Designing a nanobody against a DUF302 protein

The target was a DUF302 domain-containing protein from unclassified Thermoplasmatales: MPDGLYYREFASPFEKVLEDVKSKLVDSGFTVFAVIDHRKAAASVGMDMFPATVIIFGNPAGGTNLMKESPTMAIDMPSRILVLGNGATKVFFNKMEYVKERHSPGEKSEIGSKFDLKVIGLLESLA

The starting nanobody, numbered sequentially along its chain, was: QVQLVESGGGLVQAGGSLRLSCAASESISNFKLMGWFRQAPGPEREFVATILTKHPITYYRNSVKGRFTISRDNAKNTVYLQMNNMKPEDTAVYYCAAFVDYESVYDGDGAYWGQGTQVTVSS

Folding the sequences together gives this model.
Amino acid sequence: MPDGLYYREFASPFEKVLEDVKSKLVDSGFTVFAVIDHRKAAASVGMDMFPATVIIFGNPAGGTNLMKESPTMAIDMPSRILVLGNGATKVFFNKMEYVKERHSPGEKSEIGSKFDLKVIGLLESLA
Amino acid sequence: QVQLVESGGGLVQAGGSLRLSCAASESISNFKLMGWFRQAPGPEREFVATILTKHPITYYRNSVKGRFTISRDNAKNTVYLQMNNMKPEDTAVYYCAAFVDYESVYDGDGAYWGQGTQVTVSS
């Protein structure tokens, strides 16, 4: 397992899990800024791909504070969730505390770990 | 009902090590998080470390990062805090806590608490 990832496997099909994650993020007060469909992108150049969709999401208030502490954080924001359909449906979350360590924002803030626990909590609440 | 019993506290010289244990009276998988807090003379407990009971995910107070390691043994219903390179400012009563939701760990609300174990770091 790569460093910095939260991971959960789901019994439900890829499309149901994808919609459930998107809906839960919005219901929890996050903005979904973009959805990157890698399978659709591969198909556009004539290539086959397993389902792999990245949800780009965040909360401007929390993100702004992290970027004010370490401006280079902006290259790694907003946050990302991957829904993967290569076999069983899997959800990965790119933990903000791990990303934050790359930019060494010091000891000033618990924002990264608080954000991570909120996202993990909502992902764990899915059926 | 839920009981958390800390052990392993004591006196240690600066630079030394100490390992705390927290035995739970029920399966720690019944909780979302287990953690360690500490209280020096003063008004509030401060967060030290937390671990998710179903994932290998940990978070630390920045001042202990790299020196302290939280771990768990679900089969023994026990959580550990390995404290290395200890400093006088680590002197406190250390409390084990268990949480039923993910967001409460930094507020300390809605937790089950142990009775605490004294840790004293001499210079």
């Amino acid at each position: 397992m790569p460093d910095g990832l939260y991971y959960r496997e789901f019994a439900s099909p890829f499309e149901k899990v994808l919609e459930d994650v998107k809906s839960k993020l919005v219901d929890s007060g996050f903005t979904v800024f973009a959805v990157i469909d890698h399978r659709k992108a591969a198909a556009s150049v004539g290539m086959d791909m397993f389902p792999a969709t990245v949800i780009i999401f965040g909360n401007p208030a929390g993100g702004t504070n992290l970027m004010k502490e370490s401006p280079t954080m902006a290259i790694d924001m907003p946050s990302r969730i991957l829904v993967l359909g290569n076999g069983a449906t899997k959800v990965f979350f790119n933990k903000m505390e791990y990303v934050k360590e790359r930019h060494s924002p010091g000891e000033k803030s618990e924002i990264g770990s608080k954000f991570d626990l909120k996202v993990i909590g909502l992902l764990e609440s899915l059926a | 009902q839920v009981q958390l019993v800390e052990s392993g506290g004591g006196l240690v010289q600066a630079g030394g090590s100490l390992r705390l244990s927290c035995a739970a009276s029920e399966s720690i998988s019944n909780f979302k998080l287990m953690g360690w807090f500490r209280q020096a003379p003063g008004p509030e407990r401060e967060f030290v470390a937390t671990i998710l009971t179903k994932h290998p995910i940990t978070y630390y107070r920045n001042s202990v990062k790299g020196r302290f390691t939280i771990s768990r043994d679900n089969a023994k219903n026990t959580v550990y805090l390995q404290m290395n390179n200890m400093k006088p400012e680590d002197t406190a009563v250390y409390y084990c806590a268990a949480f039923v939701d993910y967001e409460s760990v930094y507020d300390g609300d809605g937790a089950y608490w142990g009775q605490g174990t004294q840790v004293t770091v001499s210079s």

All structures and effects on binding described here came from computed models of the complex, not from measurements.

Trial 1 introduced H55L+Y102T+E103D into the starting nanobody, the first parent, and predicted affinity decreased sharply. Binder H55, in CDR2, had rested against target Y6 and hydrogen-bonded to E124. In CDR3, Y102 had covered target L117, I120, G121 and E124 along a helix, while binder E103 met target K118. The variant could not be placed reliably, and no single change could be blamed.

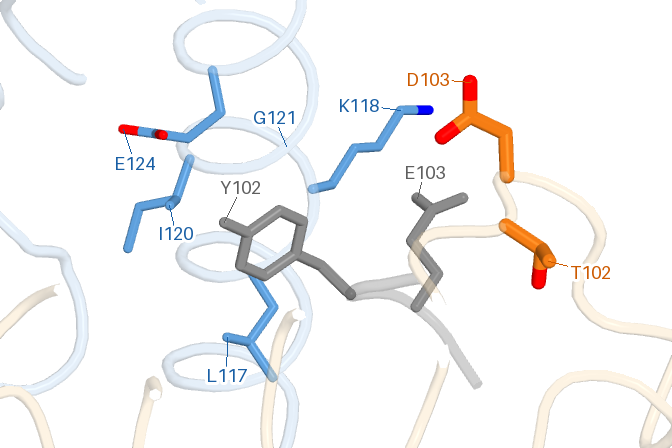
Y102T+E103D overlaid on the parent's pose near target L117, K118, I120 and E124, with old side chains gray, new ones orange and target residues blue. These views use one predicted model apiece and draw its polar contacts as dashes; a bond that most other predictions lack is treated as absent in the text.

Trial 2 made the CDR2 change I57V and gave a large decrease in predicted affinity. The isoleucine had leaned on target Y6, and with valine no dependable binding mode emerged. Valine is only one carbon smaller, which suggested that reach toward the ring mattered.

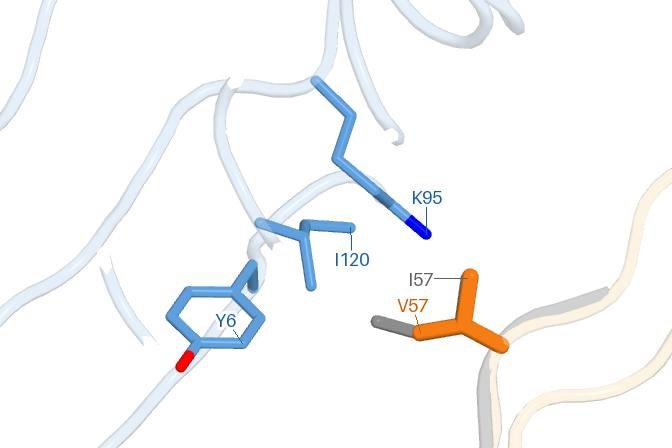
I57V overlaid on the parent's pose near target Y6, K95 and I120.

With I57T+E103G+Y106E in trial 3, predicted affinity fell steeply. Besides altering the partners of target Y6 and K118, this removed a CDR3 ring that had lain against target E110, S113 and K114 and hydrogen-bonded to S113. The new complex was uncertain. A carboxylate near target E110 may have been repelled, although shortening binder residue 57 might have sufficed.

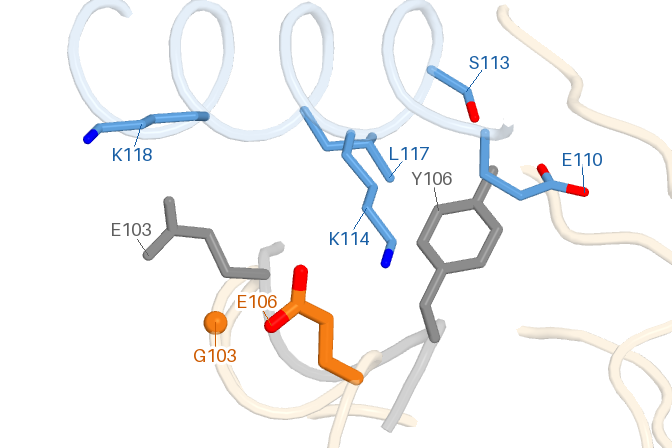
Y106E+E103G overlaid on the parent's pose near target E110, S113, K114 and K118.

Trial 4 combined L52F+H55R+D101S, and predicted affinity increased. In CDR2, L52 had touched only target I120, whereas F52 also reached L117 and E124. Binder R55 replaced histidine's hydrogen bond to target E124 with a salt bridge and hydrogen-bonded to target Y6 and the backbone of Y7, despite lying against the like-charged R8. Binder residue 101 made no steady contact in either form.

The pose shifted, bringing framework F47 onto target L117 and breaking the salt bridges from binder K65 to target E97 and E101. The broader nonpolar contact and new ion pair plausibly outweighed that loss, though their contributions were not separated. All three changes were carried forward.

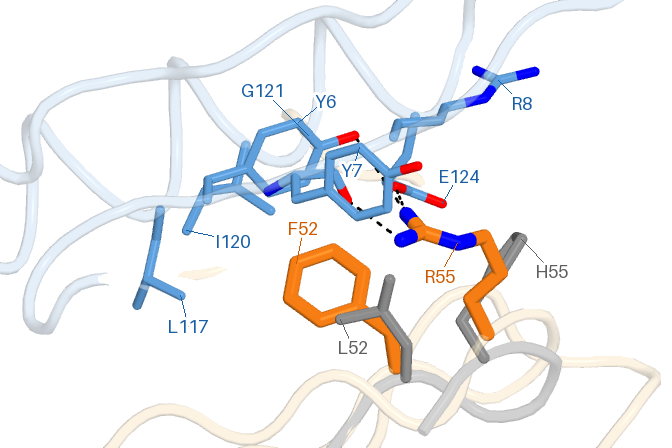
H55R+L52F near target Y6, Y7, R8, I120 and E124, with the old binder overlaid on the new pose.

In trial 5, R55L greatly decreased predicted affinity. Leucine could supply neither arginine's salt bridge to target E124 nor its hydrogen bonds to the target strand at Y6 and Y7, and no convincing complex remained. Since histidine had also bonded to E124, the position appeared to need a polar group that could reach this carboxylate.

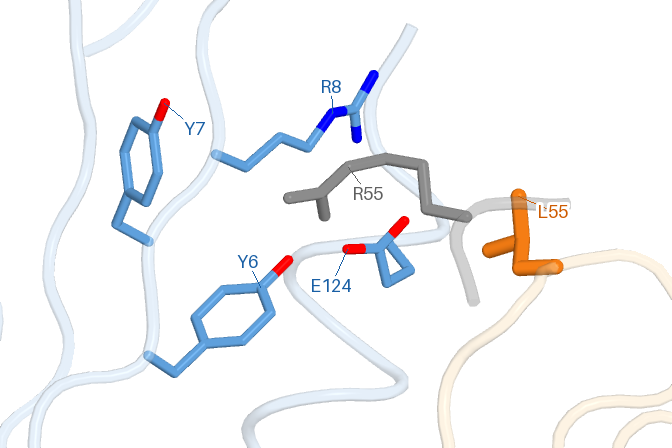
R55L beside target Y6, Y7, R8 and E124.

Trial 6 tested Y106F, which increased predicted affinity. In the shifted pose, binder Y106 had contacted target K114 without its original hydrogen bond to S113. Phenylalanine kept that contact and added target L117, although binder Y102 lost touch with target E124. Shedding an apparently unused hydroxyl probably suited the nonpolar surface of the leucine and the lysine's stem. F106 became part of the parent.

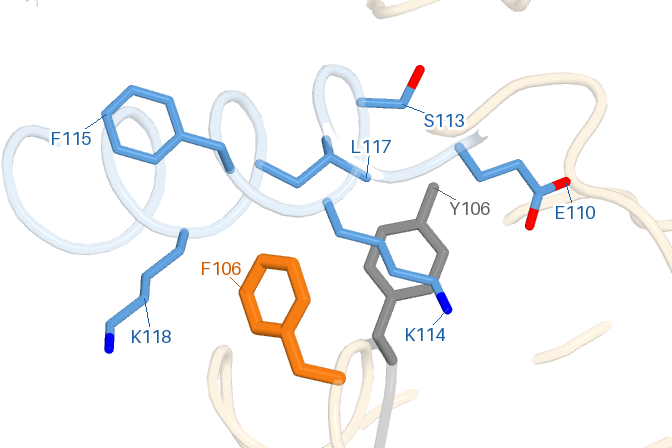
Y106F beside target S113, K114 and L117.

The changes in trial 7 were I57F+Y102M+F106I, and predicted affinity dropped far below the parent's. Binder I57 had met target E124, binder Y102 target G121, and binder F106 target K114 and L117. The variant had no well-defined placement. All three replacements were hydrophobic, so shape seemed to matter at one or more of these sites.

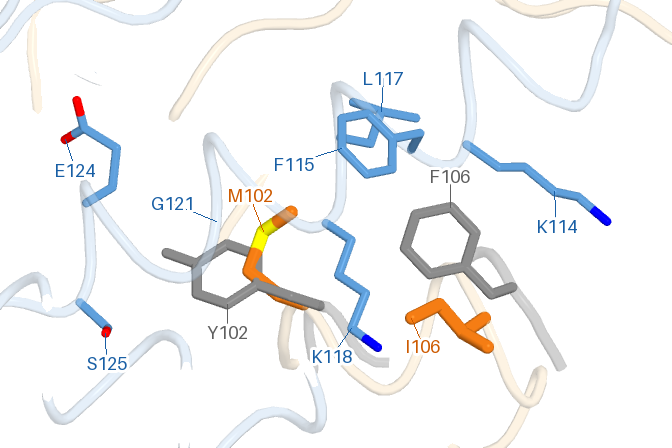
F106I+Y102M beside target K114, L117, G121 and E124.

Trial 8, L33A+I57L+F99I, brought an increase in predicted affinity. Binder L57 kept isoleucine's contact with target E124 and also reached Y6, perhaps because leucine branches farther from the backbone. Residues 33 in CDR1 and 99 in CDR3 had no persistent target contact before or after, so any effect of theirs was presumably indirect. Elsewhere, binder R61 met target E110, binder N62 hydrogen-bonded to the backbone of target E107, and binder Y102 regained target E124, while binder F47 lost a backbone hydrogen bond to target E110. The three changes were retained together.

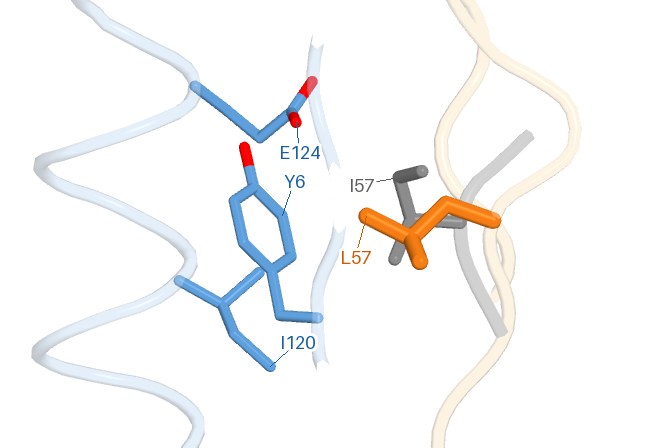
I57L beside target Y6, I120 and E124.

Trial 9 altered CDR2 with T50G+F52W+Y59F, and predicted affinity decreased greatly. Binder T50 had only grazed target L117, and glycine made no lasting contact. Binder W52 traded target I120 for L117 while staying against E124. Binder F59 kept target L117 and I120 but lost S113 and the tyrosine's hydrogen bond to D116. Unlike the hydroxyl removed at position 106, this one seemed to have a partner, which may explain part of the decrease.

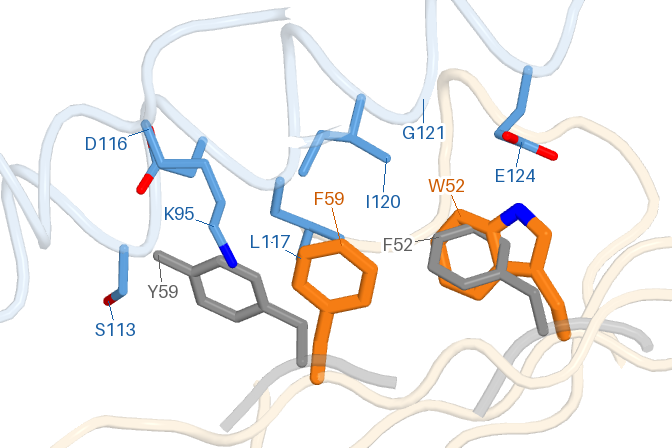
Y59F+F52W beside target S113, D116, L117, I120 and E124.

Y59L alone, in trial 10, caused a large fall in predicted affinity. Leucine still touched target D116, L117 and I120, but the hydrogen bond to D116 and the contact with S113 were gone, and the framework contacts rearranged. Nonpolar contact apparently could not replace a ring that both covered the helix and bonded to its carboxylate.

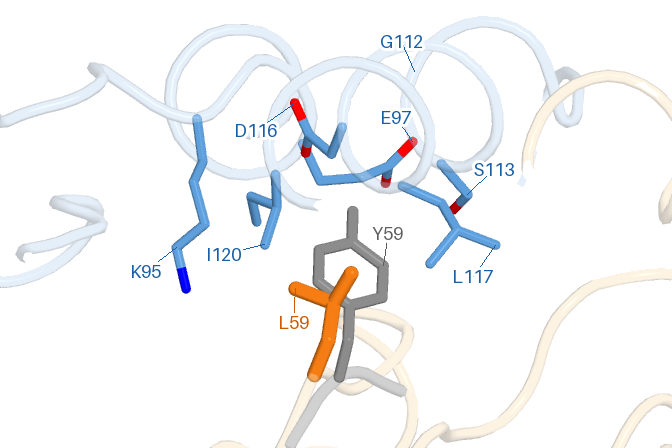
Y59L beside target S113, D116, L117 and I120.

Trial 11 joined F52I+Y102K+F106W, and predicted affinity declined steeply. In the parent, F52 had rested on target I120 and E124, Y102 on target G121, E124 and S125, and F106 on target S113, K114 and L117. Removing two rings and enlarging the third may have spoiled the fit along the helix, but the model was too uncertain to show how.

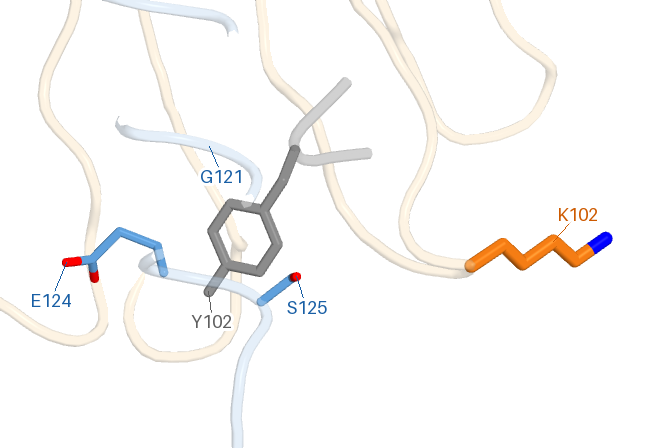
Y102K overlaid on the parent's pose near target G121, E124 and S125.

When trial 12 introduced Y102D, predicted affinity decreased sharply. Tyrosine had covered target G121, where the lack of a side chain leaves room for a ring. The variant gave no trustworthy pose, but aspartate would be expected to cover less surface and to bring negative charge close to target E124.

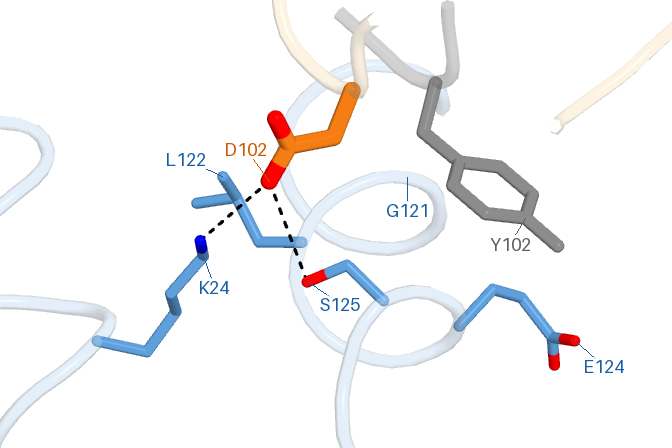
Y102D beside target G121, L122, E124 and S125.

In trial 13, F52K+R55N+L57Y lowered predicted affinity by a wide margin. All three parent residues had converged on target E124, and without them the binder found no reliable placement. Asparagine, though polar, lacked arginine's reach and charge. A lysine near target I120 and a bulkier residue beside target Y6 may have added to the cost.

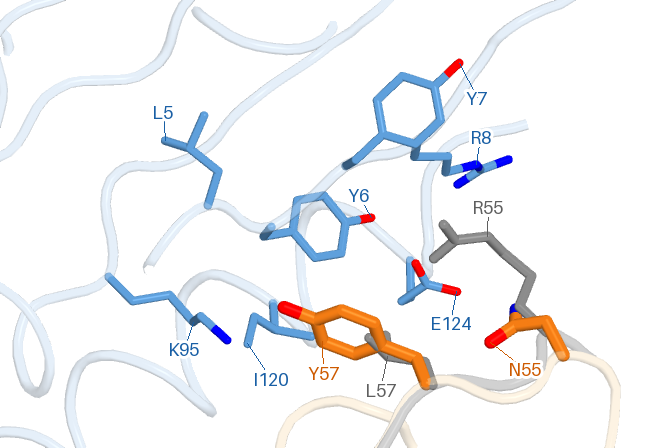
R55N+L57Y overlaid on the parent's pose near target Y6, Y7, R8 and E124.

Trial 14 applied R55I+Y102N+F106W, with a large decrease in predicted affinity. The changes removed the salt-bridge partner of target E124 and the ring over G121, and enlarged the ring beside target K114 and L117. New contacts could not be assigned. The result echoed R55L, so it said little about tryptophan itself.

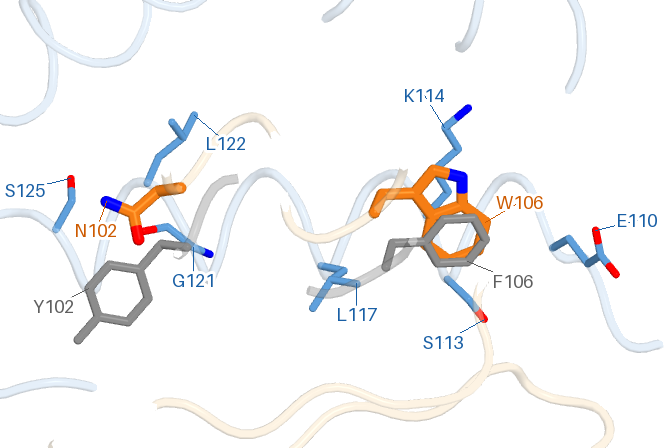
F106W+Y102N beside target K114, L117, G121 and S125.

With Y102P in trial 15, predicted affinity decreased. Proline preserved the contacts with target G121 and S125 but did not reach E124. The penalty was milder than for aspartate, suggesting that a compact, uncharged ring could partly stand in for tyrosine.

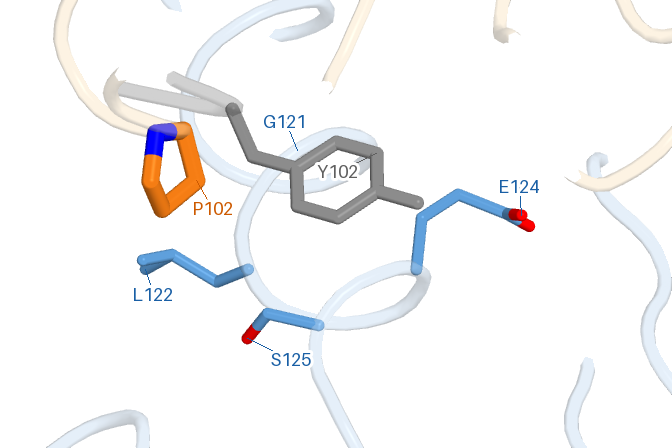
Y102P beside target G121, E124 and S125.

Trial 16 made L57I+I99F+D107S, and a decrease in predicted affinity followed. Binder I57 touched target Y6 and E124 just as leucine had, and binder residues 99 and 107 made no steady contact in either form, so direct contacts did not explain the result. Indirect effects were possible: framework E46 came close to the like-charged target E110, and binder N62 lost its hydrogen bond to target E107.

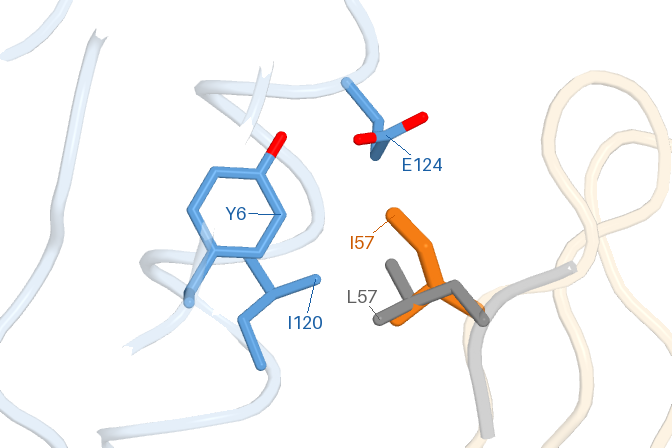
L57I beside target Y6, I120 and E124.

The best design was the one from trial 8, carrying L33A+L52F+H55R+I57L+F99I+D101S+Y106F. Its interface was modelled with confidence, and its predicted affinity was far above that of the start. Its sequence was: QVQLVESGGGLVQAGGSLRLSCAASESISNFKAMGWFRQAPGPEREFVATIFTKRPLTYYRNSVKGRFTISRDNAKNTVYLQMNNMKPEDTAVYYCAAIVSYESVFDGDGAYWGQGTQVTVSS

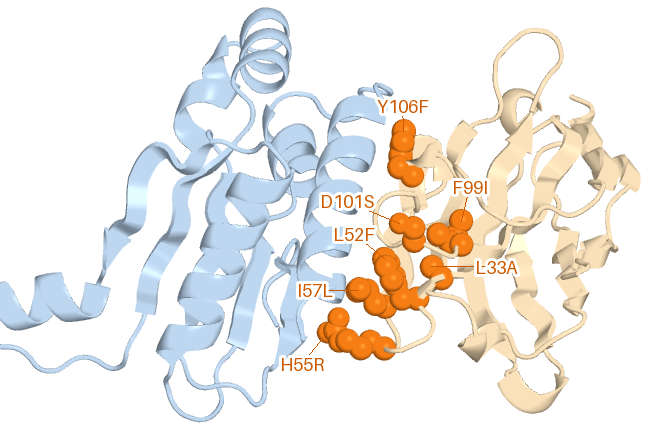
The whole final complex, with the target pale blue, the binder pale orange and side chains that differ from the start as orange spheres.

The predictions favored a binder that laid aromatic side chains along the helical target surface from S113 to S125 and secured them with specific polar bonds. Single changes gave the clearest evidence. They supported tyrosine at binder position 59, bonded to target D116; arginine at 55, paired with target E124 and the backbone of Y7; tyrosine at 102, over target G121; and phenylalanine at 106, against target K114 and L117. Phenylalanine at 52, on target I120, and leucine at 57, against target Y6 and E124, were favored only as parts of combined changes. Framework F47, R61 and N62 extended the interface.

The predictions disfavored an aliphatic residue at binder position 55, shortening residue 57 to valine, losing the hydrogen bond at 59, and placing an acid at 102. Every combination that put tryptophan at 52 or 106, or an aromatic ring at 57, also decreased predicted affinity, although none of these changes was tested alone.